# Side-chain preferences of a nanobody against a RimI-like acetylase

The surface covered by the binder consisted of loops bordered by helical residues, together with exposed parts of the β-strands. It belonged to a ribosomal protein S18 acetylase RimI-like enzyme from Actinomycetota, and the binder was a 126-residue nanobody (VHH). All structures and binding effects described here were predicted by computation rather than measured.

Target sequence: MTAIPSPVAREEVRVRPRRPADVAPLGEVLAAQQPASGYPHRWPLPYPVAEFVVRADEEAAWVAEVAGRPVGHVSVTTVRDDRHGAIWSAGSGRPVAELGCVSVLFVAPDVQGRGVGGLLLDTAVAHLRSTGRTPVLDVDRHDGVAHAVYLHKGWRVVGEARFEWQHPGAPPARMLVLP

Starting nanobody sequence: QVQLVETGGGLVQPGGSLRLSCTASGFTFKDYWMNWVRQAPGKGLEWLSGISPKGEYIYYADSVKGRFTISRDNAKNTLYLQMNSLQPDDTAVYFCAKFGSGSGGSRGPDYDTIYWGQGTQVTVSS

Computed backbone of the complex, before any changes:
Amino acid sequence: MTAIPSPVAREEVRVRPRRPADVAPLGEVLAAQQPASGYPHRWPLPYPVAEFVVRADEEAAWVAEVAGRPVGHVSVTTVRDDRHGAIWSAGSGRPVAELGCVSVLFVAPDVQGRGVGGLLLDTAVAHLRSTGRTPVLDVDRHDGVAHAVYLHKGWRVVGEARFEWQHPGAPPARMLVLP
Amino acid sequence: QVQLVETGGGLVQPGGSLRLSCTASGFTFKDYWMNWVRQAPGKGLEWLSGISPKGEYIYYADSVKGRFTISRDNAKNTLYLQMNSLQPDDTAVYFCAKFGSGSGGSRGPDYDTIYWGQGTQVTVSS
Repeated sequence: MTAIPSPVAREEVRVRPRRPADVAPLGEVLAAQQPASGYPHRWPLPYPVAEFVVRADEEAAWVAEVAGRPVGHVSVTTVRDDRHGAIWSAGSGRPVAELGCVSVLFVAPDVQGRGVGGLLLDTAVAHLRSTGRTPVLDVDRHDGVAHAVYLHKGWRVVGEARFEWQHPGAPPARMLVLP
Repeated sequence: QVQLVETGGGLVQPGGSLRLSCTASGFTFKDYWMNWVRQAPGKGLEWLSGISPKGEYIYYADSVKGRFTISRDNAKNTLYLQMNSLQPDDTAVYFCAKFGSGSGGSRGPDYDTIYWGQGTQVTVSS
């Protein structure tokens, strides 16, 4: 019985595992937030939005919802034993197998600034910690808002690297670890 | 070393059907999204459909939704496109495609490179 409406109840954010039916609404959220965030770096995507949201190497994915409407996303993807994994490994002091990458983090424009991104990030971090893994991520050099949030939450820059998705003239992405 | 070989094209009357196949080698087929694209005479590439590694997520362009069906057989490294209710505007060379998947990181798949074969011609004509 939902007898009493309140501002908290109406604005309550629920985080849950992603379902296949979420992907289309999440694609709309991604498109709506891209102009302001610059994420994804390439826009329009040169491939279907679903391939961006549902990563082939994902381990787990979560959705933030408000009143049944998806408003945010985060996933955890595998850290590969490649040149990027080596940088994260060196910076964390942990082998690649003990790392996990926080990926595909975005929120709808109408919930930005309300802590939804932080809640999603905390959910992914908690998952990684529960399996003994150290969280890592990369961030575009020019995404100052996301970078500041990560630093505030204790993430540490351990290097820089270029990713194949970057425009040739863009500076290398920053690579972060949460100790 | 990625190789994609499309077969099954041909001449068909409007309203007809064709089934295209794409045999893949040189990569671990079951681990990648696979796609169908086409190129009509004098036009650019048009993305038609995509299917996730395990087949859990399937998407279509509006132009083919309801008429085309994508599927895959990971044991045979083969991608399929069933095309029904073909119209003259479907005349094109059809390619299966593997979009590049560099390091995902937090930013997304890398599509600096698209791999496709020589394609198979589909002609819809009275």

Residues were numbered sequentially along each chain, without an antibody numbering scheme. At the start, the nanobody's binding loops CDR1 and CDR2 lay against target residues including P20, V23, A50 and V54, while CDR3 extended from target Y47 to D138 and W165. Each design was compared with the parent sequence, the best obtained up to that point, and its edits were carried forward only where stated.

## The CDR1 tryptophan and the neighboring loops

W33F, within CDR1, was predicted to disfavor binding. The tryptophan had rested against target A50, E51 and V54 and formed a hydrogen bond to the V54 backbone. The variant could not be placed reliably on the target, but phenylalanine is smaller and lacks the indole NH, either of which may have mattered.

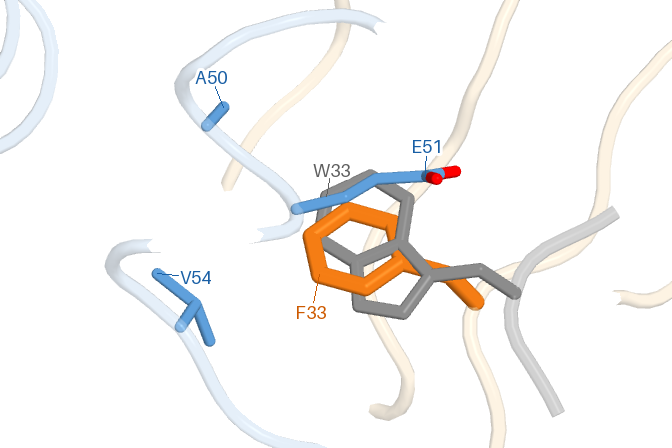
W33F beside target A50, E51 and V54, with the old side chain in gray, the new one in orange and target residues in blue. Here and below, any dashes link polar atoms that lie close in one sampled model; the discussion ignores those that don't recur across predictions.

For W33F/R107S, the predicted direction of binding was downward. Binder R107 had lain against target Y39, D138 and W165, and no dependable model showed what serine did in its place. Since W33F was unfavorable alone, the result said little about R107S.

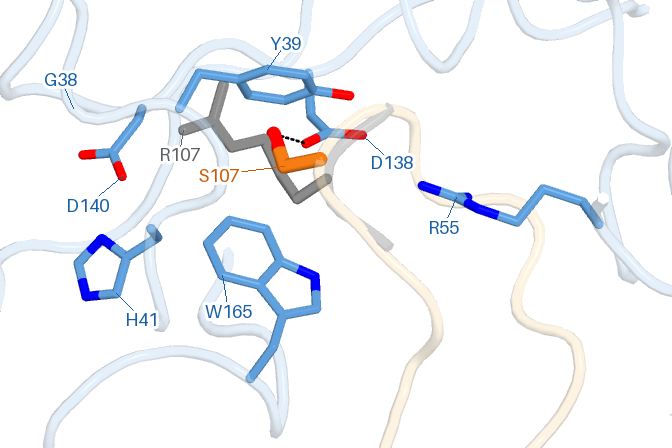
The R107S edit, with target residues including Y39, D138 and W165.

Under W33F/S106Y, the computed affinity fell. Binder S106 had made hydrogen bonds with target Y39, V104 and D138, largely through backbone atoms. A bulky ring might disrupt so close an approach, but the variant's position was uncertain and the accompanying W33F prevented a separate judgment.

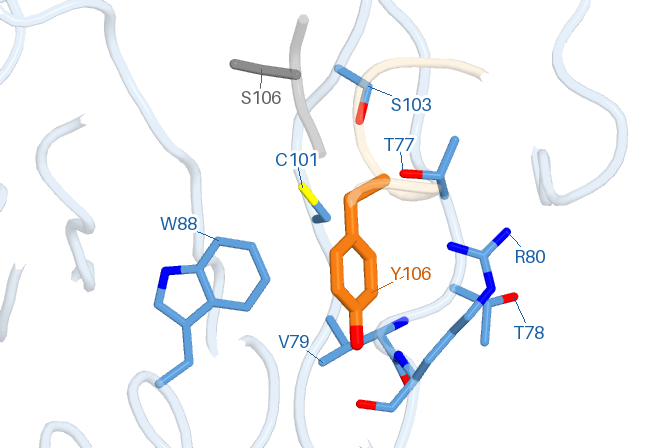
S106Y, with the variant laid onto the earlier design's pose, near target R80, W88, C101 and S103.

Y59L/G104A was predicted to work against binding. In CDR2, Y59 had covered target V23 and A50, whereas G104 in CDR3 only grazed target W165. Reduced aromatic surface or reduced loop flexibility could have been responsible; the paired edits, which yielded no trustworthy complex, did not distinguish the two.

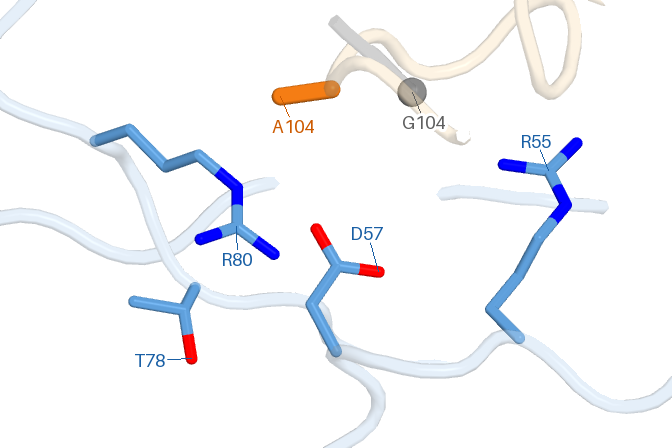
The G104A edit, with target R55, D57, T78 and R80.

## CDR3 against target Y47 and D138

For R107S/Y111V, predicted binding shifted upward. Binder S107 remained against target W165 and exchanged the arginine's packing on Y39 and D138 for a hydrogen bond to D138. Binder V111 still met target Y47, although the tyrosine's hydrogen bond to E51 was gone. Elsewhere, binder S106 gained packing on target D138 and a hydrogen bond to the V102 backbone, and binder D110 bonded to the backbone of target W165. The smaller side chains may have let the loop settle against the strands, though neither edit could be credited alone. Both entered the parent sequence.

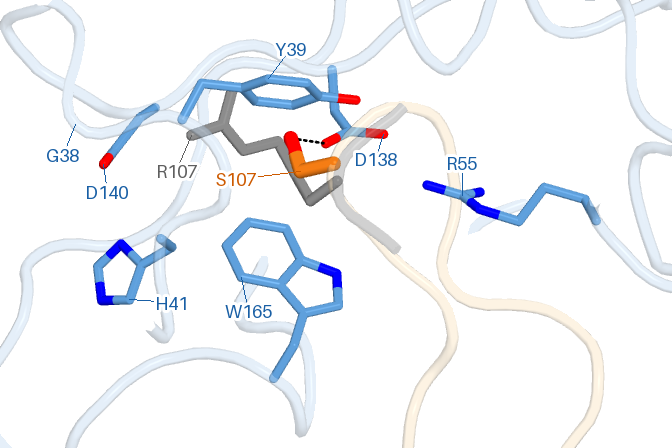
R107S among target residues including Y39, R55, D138 and W165.

Under F99L, the modelled affinity rose sharply. In the parent sequence, F99 had touched target Y47 and P48; leucine kept Y47 and met E51 instead. Binder Y59 shifted from target V23 to P48, while binder G104 and D110 lost their hydrogen bonds to target W165. A branched aliphatic side chain may have fitted beside Y47 more easily than a rigid ring, although the contacts did not explain the size of the gain. The parent sequence now carried F99L/R107S/Y111V.

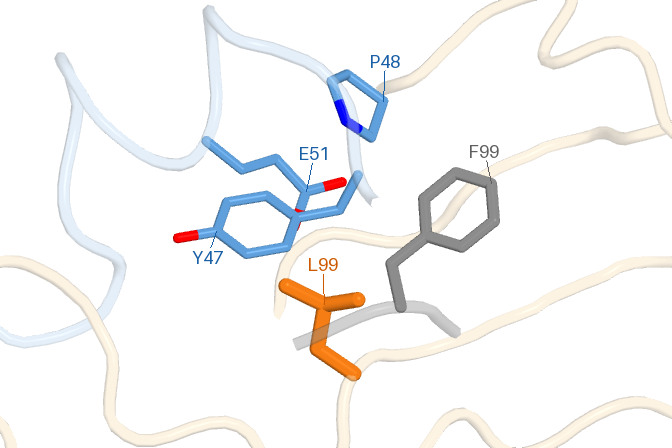
F99L beside target Y47, P48 and E51.

## The target segment from E51 to D57

P53G, within CDR2, was predicted to disfavor binding strongly. The proline had rested on target A56, and the variant had no reliable placement. Glycine removes both the ring and its restraint on the backbone, so a looser loop was a plausible cause.

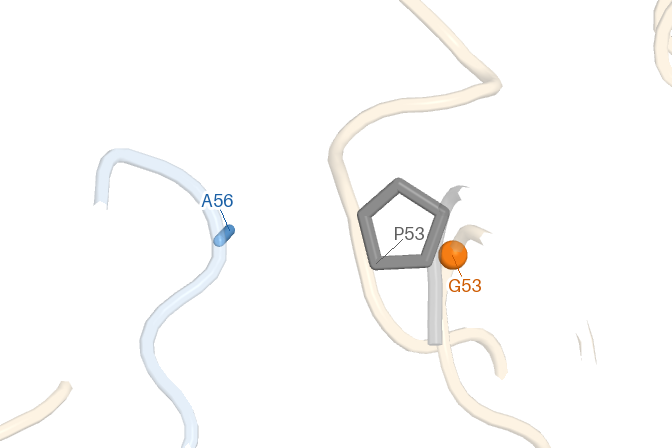
P53G beside target A56.

For N35Y/G108W, the expected direction of binding was steeply downward. Binder N35 had formed a hydrogen bond with target E51, and binder G108 had lightly brushed target F52, R55 and W165. Either aromatic replacement might have crowded the interface, but no convincing bound arrangement emerged to test this.

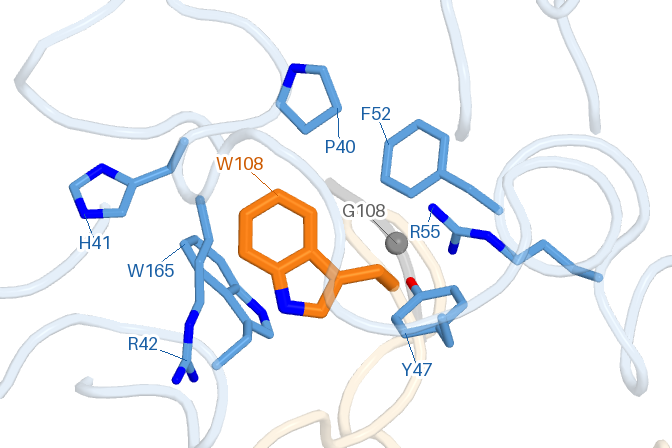
The G108W edit, with target residues including Y47, F52, R55 and W165.

Under G104L/S106D, the computed affinity dropped greatly. Binder position 104 stayed marginal, trading slight contact with target R55 and D57 for slight contact with D138. Binder D106 made hydrogen bonds with target Y39, R55, V104 and D138, but lacked the serine's bonds to the V102 and D138 backbones. Aspartate cannot ordinarily replace a hydroxyl as a donor, and its charge may have been unwelcome near D138. A contribution from leucine could not be excluded.

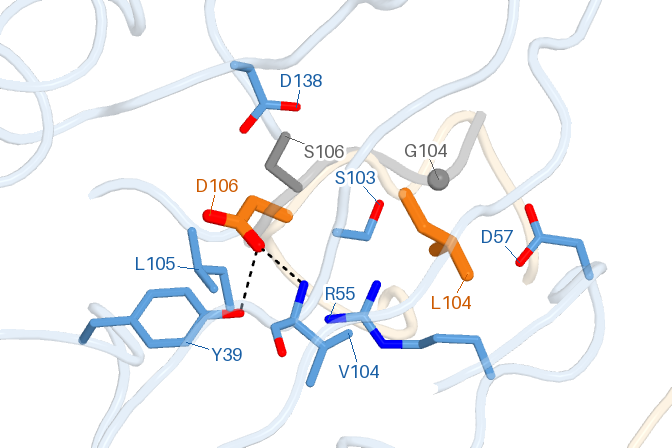
G104L/S106D, with target residues including Y39, R55, V104 and D138.

D31R, in CDR1, was predicted to impair binding severely. Both side chains made only glancing contact with target A56, while binder G105 lost its backbone hydrogen bond to target S103. The local contacts did not account for so large an effect of the charge reversal.

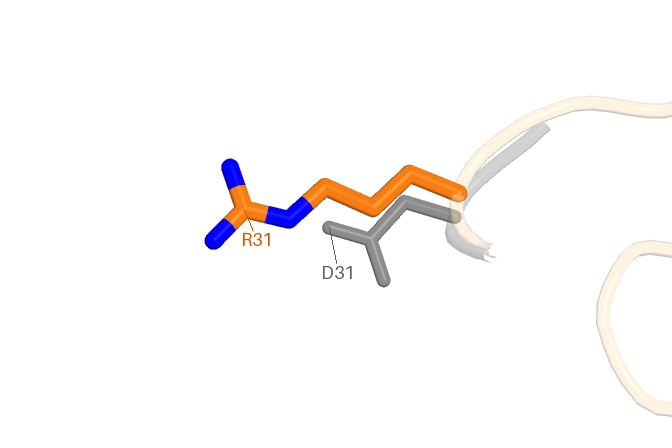
D31R, with no target residue close enough to be drawn.

## The flanks at target E164 and R18

For D110K, predicted binding moved far downward. Binder D110 had lain against target F163 and E164 and bonded to the E164 backbone; lysine retained only the packing on E164. Binder S106 also lost its bond to target V102 and its packing on D138. Although a positive charge beside a glutamate might seem attractive, the aspartate's fit and its influence on the loop apparently mattered more.

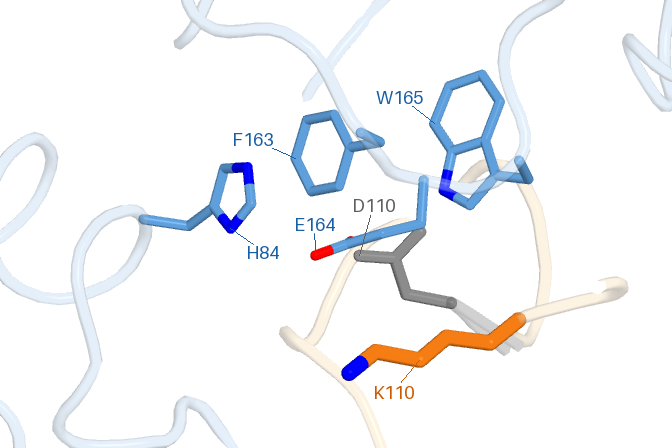
D110K beside target H84, F163, E164 and W165.

Under Y57F, the modelled affinity fell markedly. The binder's ring still covered target P20, V23 and V54, but both the hydrogen bond and the packing with R18 disappeared. Because the two side chains differ only by a hydroxyl, this suggested a valuable polar anchor at the edge of a hydrophobic patch.

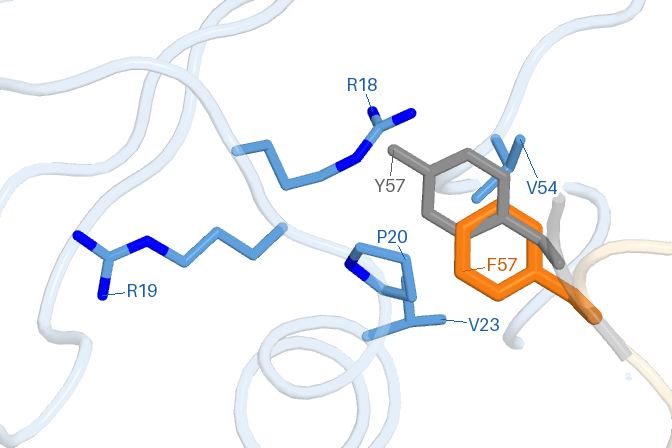
Y57F beside target R18, R19, P20, V23 and V54.

## The central surface at target Y47, V54 and R55

W33F, this time on the F99L/R107S/Y111V parent sequence, was predicted to disfavor binding strongly. Phenylalanine stayed against target E51 and V54 but lost A50, A56 and the hydrogen bond to the V54 backbone. Binder Y57 also parted from target R18, and binder Y59 from target A50. The indole thus appeared to support the CDR2 contacts as well as its own.

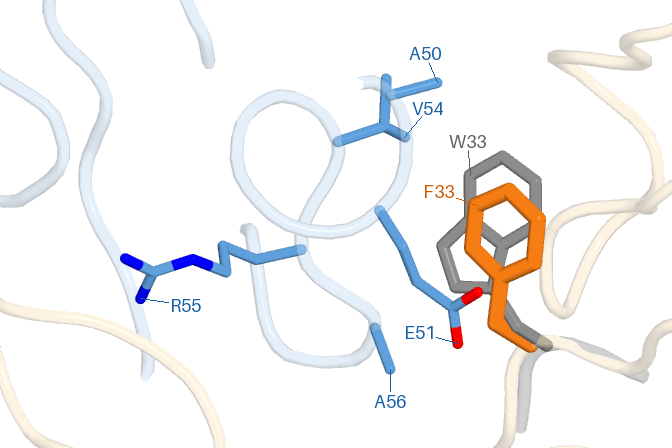
W33F with target A50, E51, V54, R55 and A56.

For W33Y/G105N, the computed direction of binding was sharply downward. The backbone of binder G105 had bonded to target R55 and S103, an approach that an added side chain might obstruct. Tyrosine at binder position 33 could donate a hydrogen bond, but with a different geometry from tryptophan. The complex was too uncertain to confirm either explanation.

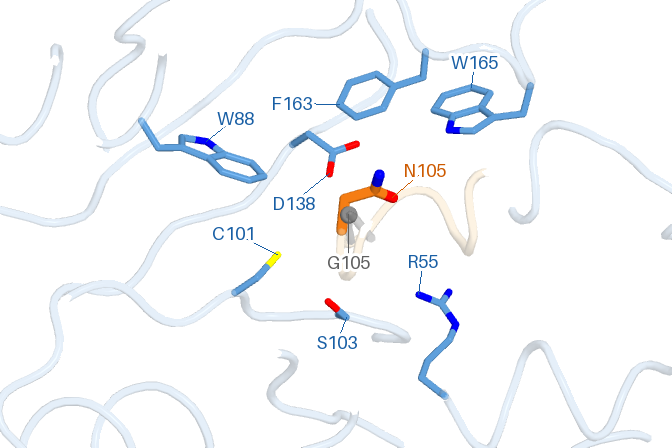
The G105N edit, with target residues including R55, S103 and D138.

Under L99P, the expected affinity declined steeply. Binder L99 had contacted target Y47 and E51, and the variant could not be positioned with confidence. Proline has a shorter reach and no backbone NH, so it may have distorted the base of CDR3.

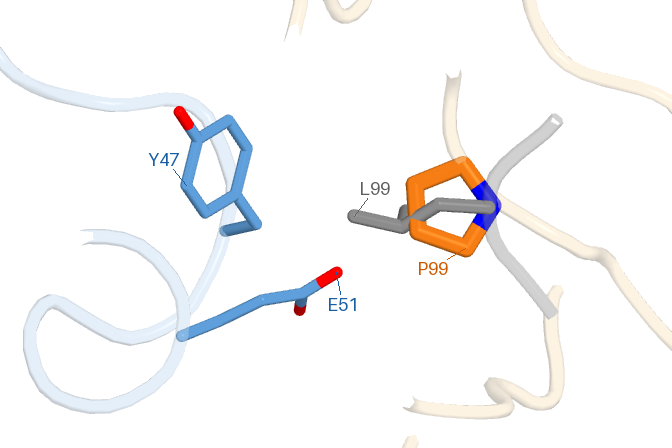
L99P beside target Y47 and E51.

G108K, within CDR3, was predicted to weaken binding greatly. Where glycine had skimmed target F52, R55 and W165, lysine found no consistent partner. Binder G105 lost its bond to target R55, and binder Y57 and Y59 lost packing on target R18 and A50, respectively. These scattered losses suggested that a long side chain here disturbed the seating of the nanobody.

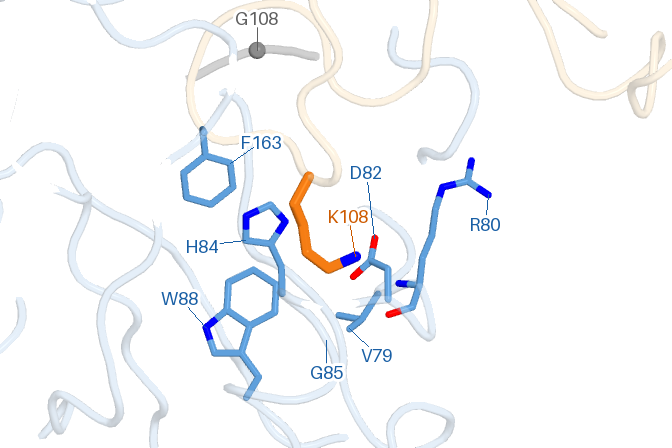
G108K, with the old binder laid onto the new pose, near target R80, D82, H84, W88 and F163.

For P109Q, predicted binding turned strongly downward. Binder P109 had rested against target Y47 and R55, whereas glutamine kept only Y47. Binder W33, Y57 and L99 also lost packing on target A56, R18 and E51, respectively, consistent with proline holding CDR3 in a shape that suited the wider interface.

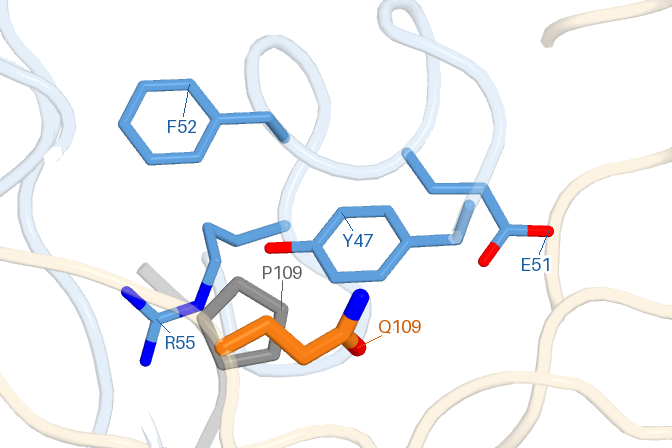
P109Q beside target Y47, E51, F52 and R55.

## The interface as a whole

The best design overall carried F99L/R107S/Y111V. Its interface was modelled with confidence, and its predicted binding was far better than that of the starting nanobody.

Final nanobody sequence: QVQLVETGGGLVQPGGSLRLSCTASGFTFKDYWMNWVRQAPGKGLEWLSGISPKGEYIYYADSVKGRFTISRDNAKNTLYLQMNSLQPDDTAVYFCAKLGSGSGGSSGPDVDTIYWGQGTQVTVSS

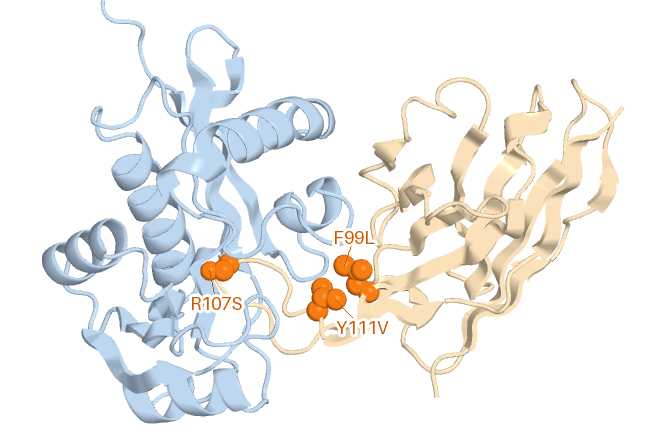
The whole final complex, with the target in pale blue, the binder in pale orange and the side chains changed by F99L/R107S/Y111V as orange spheres.

In CDR1 and CDR2, the predictions favored aromatic side chains that also formed hydrogen bonds: W33 against target V54 and its neighbors, and Y57 across target P20 and V23 to R18. Binder P53 was preferred to glycine beside target A56. Binder N35 and Y59 also contacted this surface, but neither was tested alone.

In CDR3, the predictions favored leucine at 99 and proline at 109 against target Y47, glycine at 108, aspartate at 110, and the compact pair S107 and V111. Binder G105 and S106 carried the hydrogen bonds around target R55, S103 and D138, although the case for keeping them small rested on paired edits. The changes to avoid, according to the predictions, were removing the hydrogen-bonding groups at binder positions 33 and 57, replacing the prolines at 53 and 109, introducing proline at 99, and placing long, positively charged side chains at 31, 108 or 110.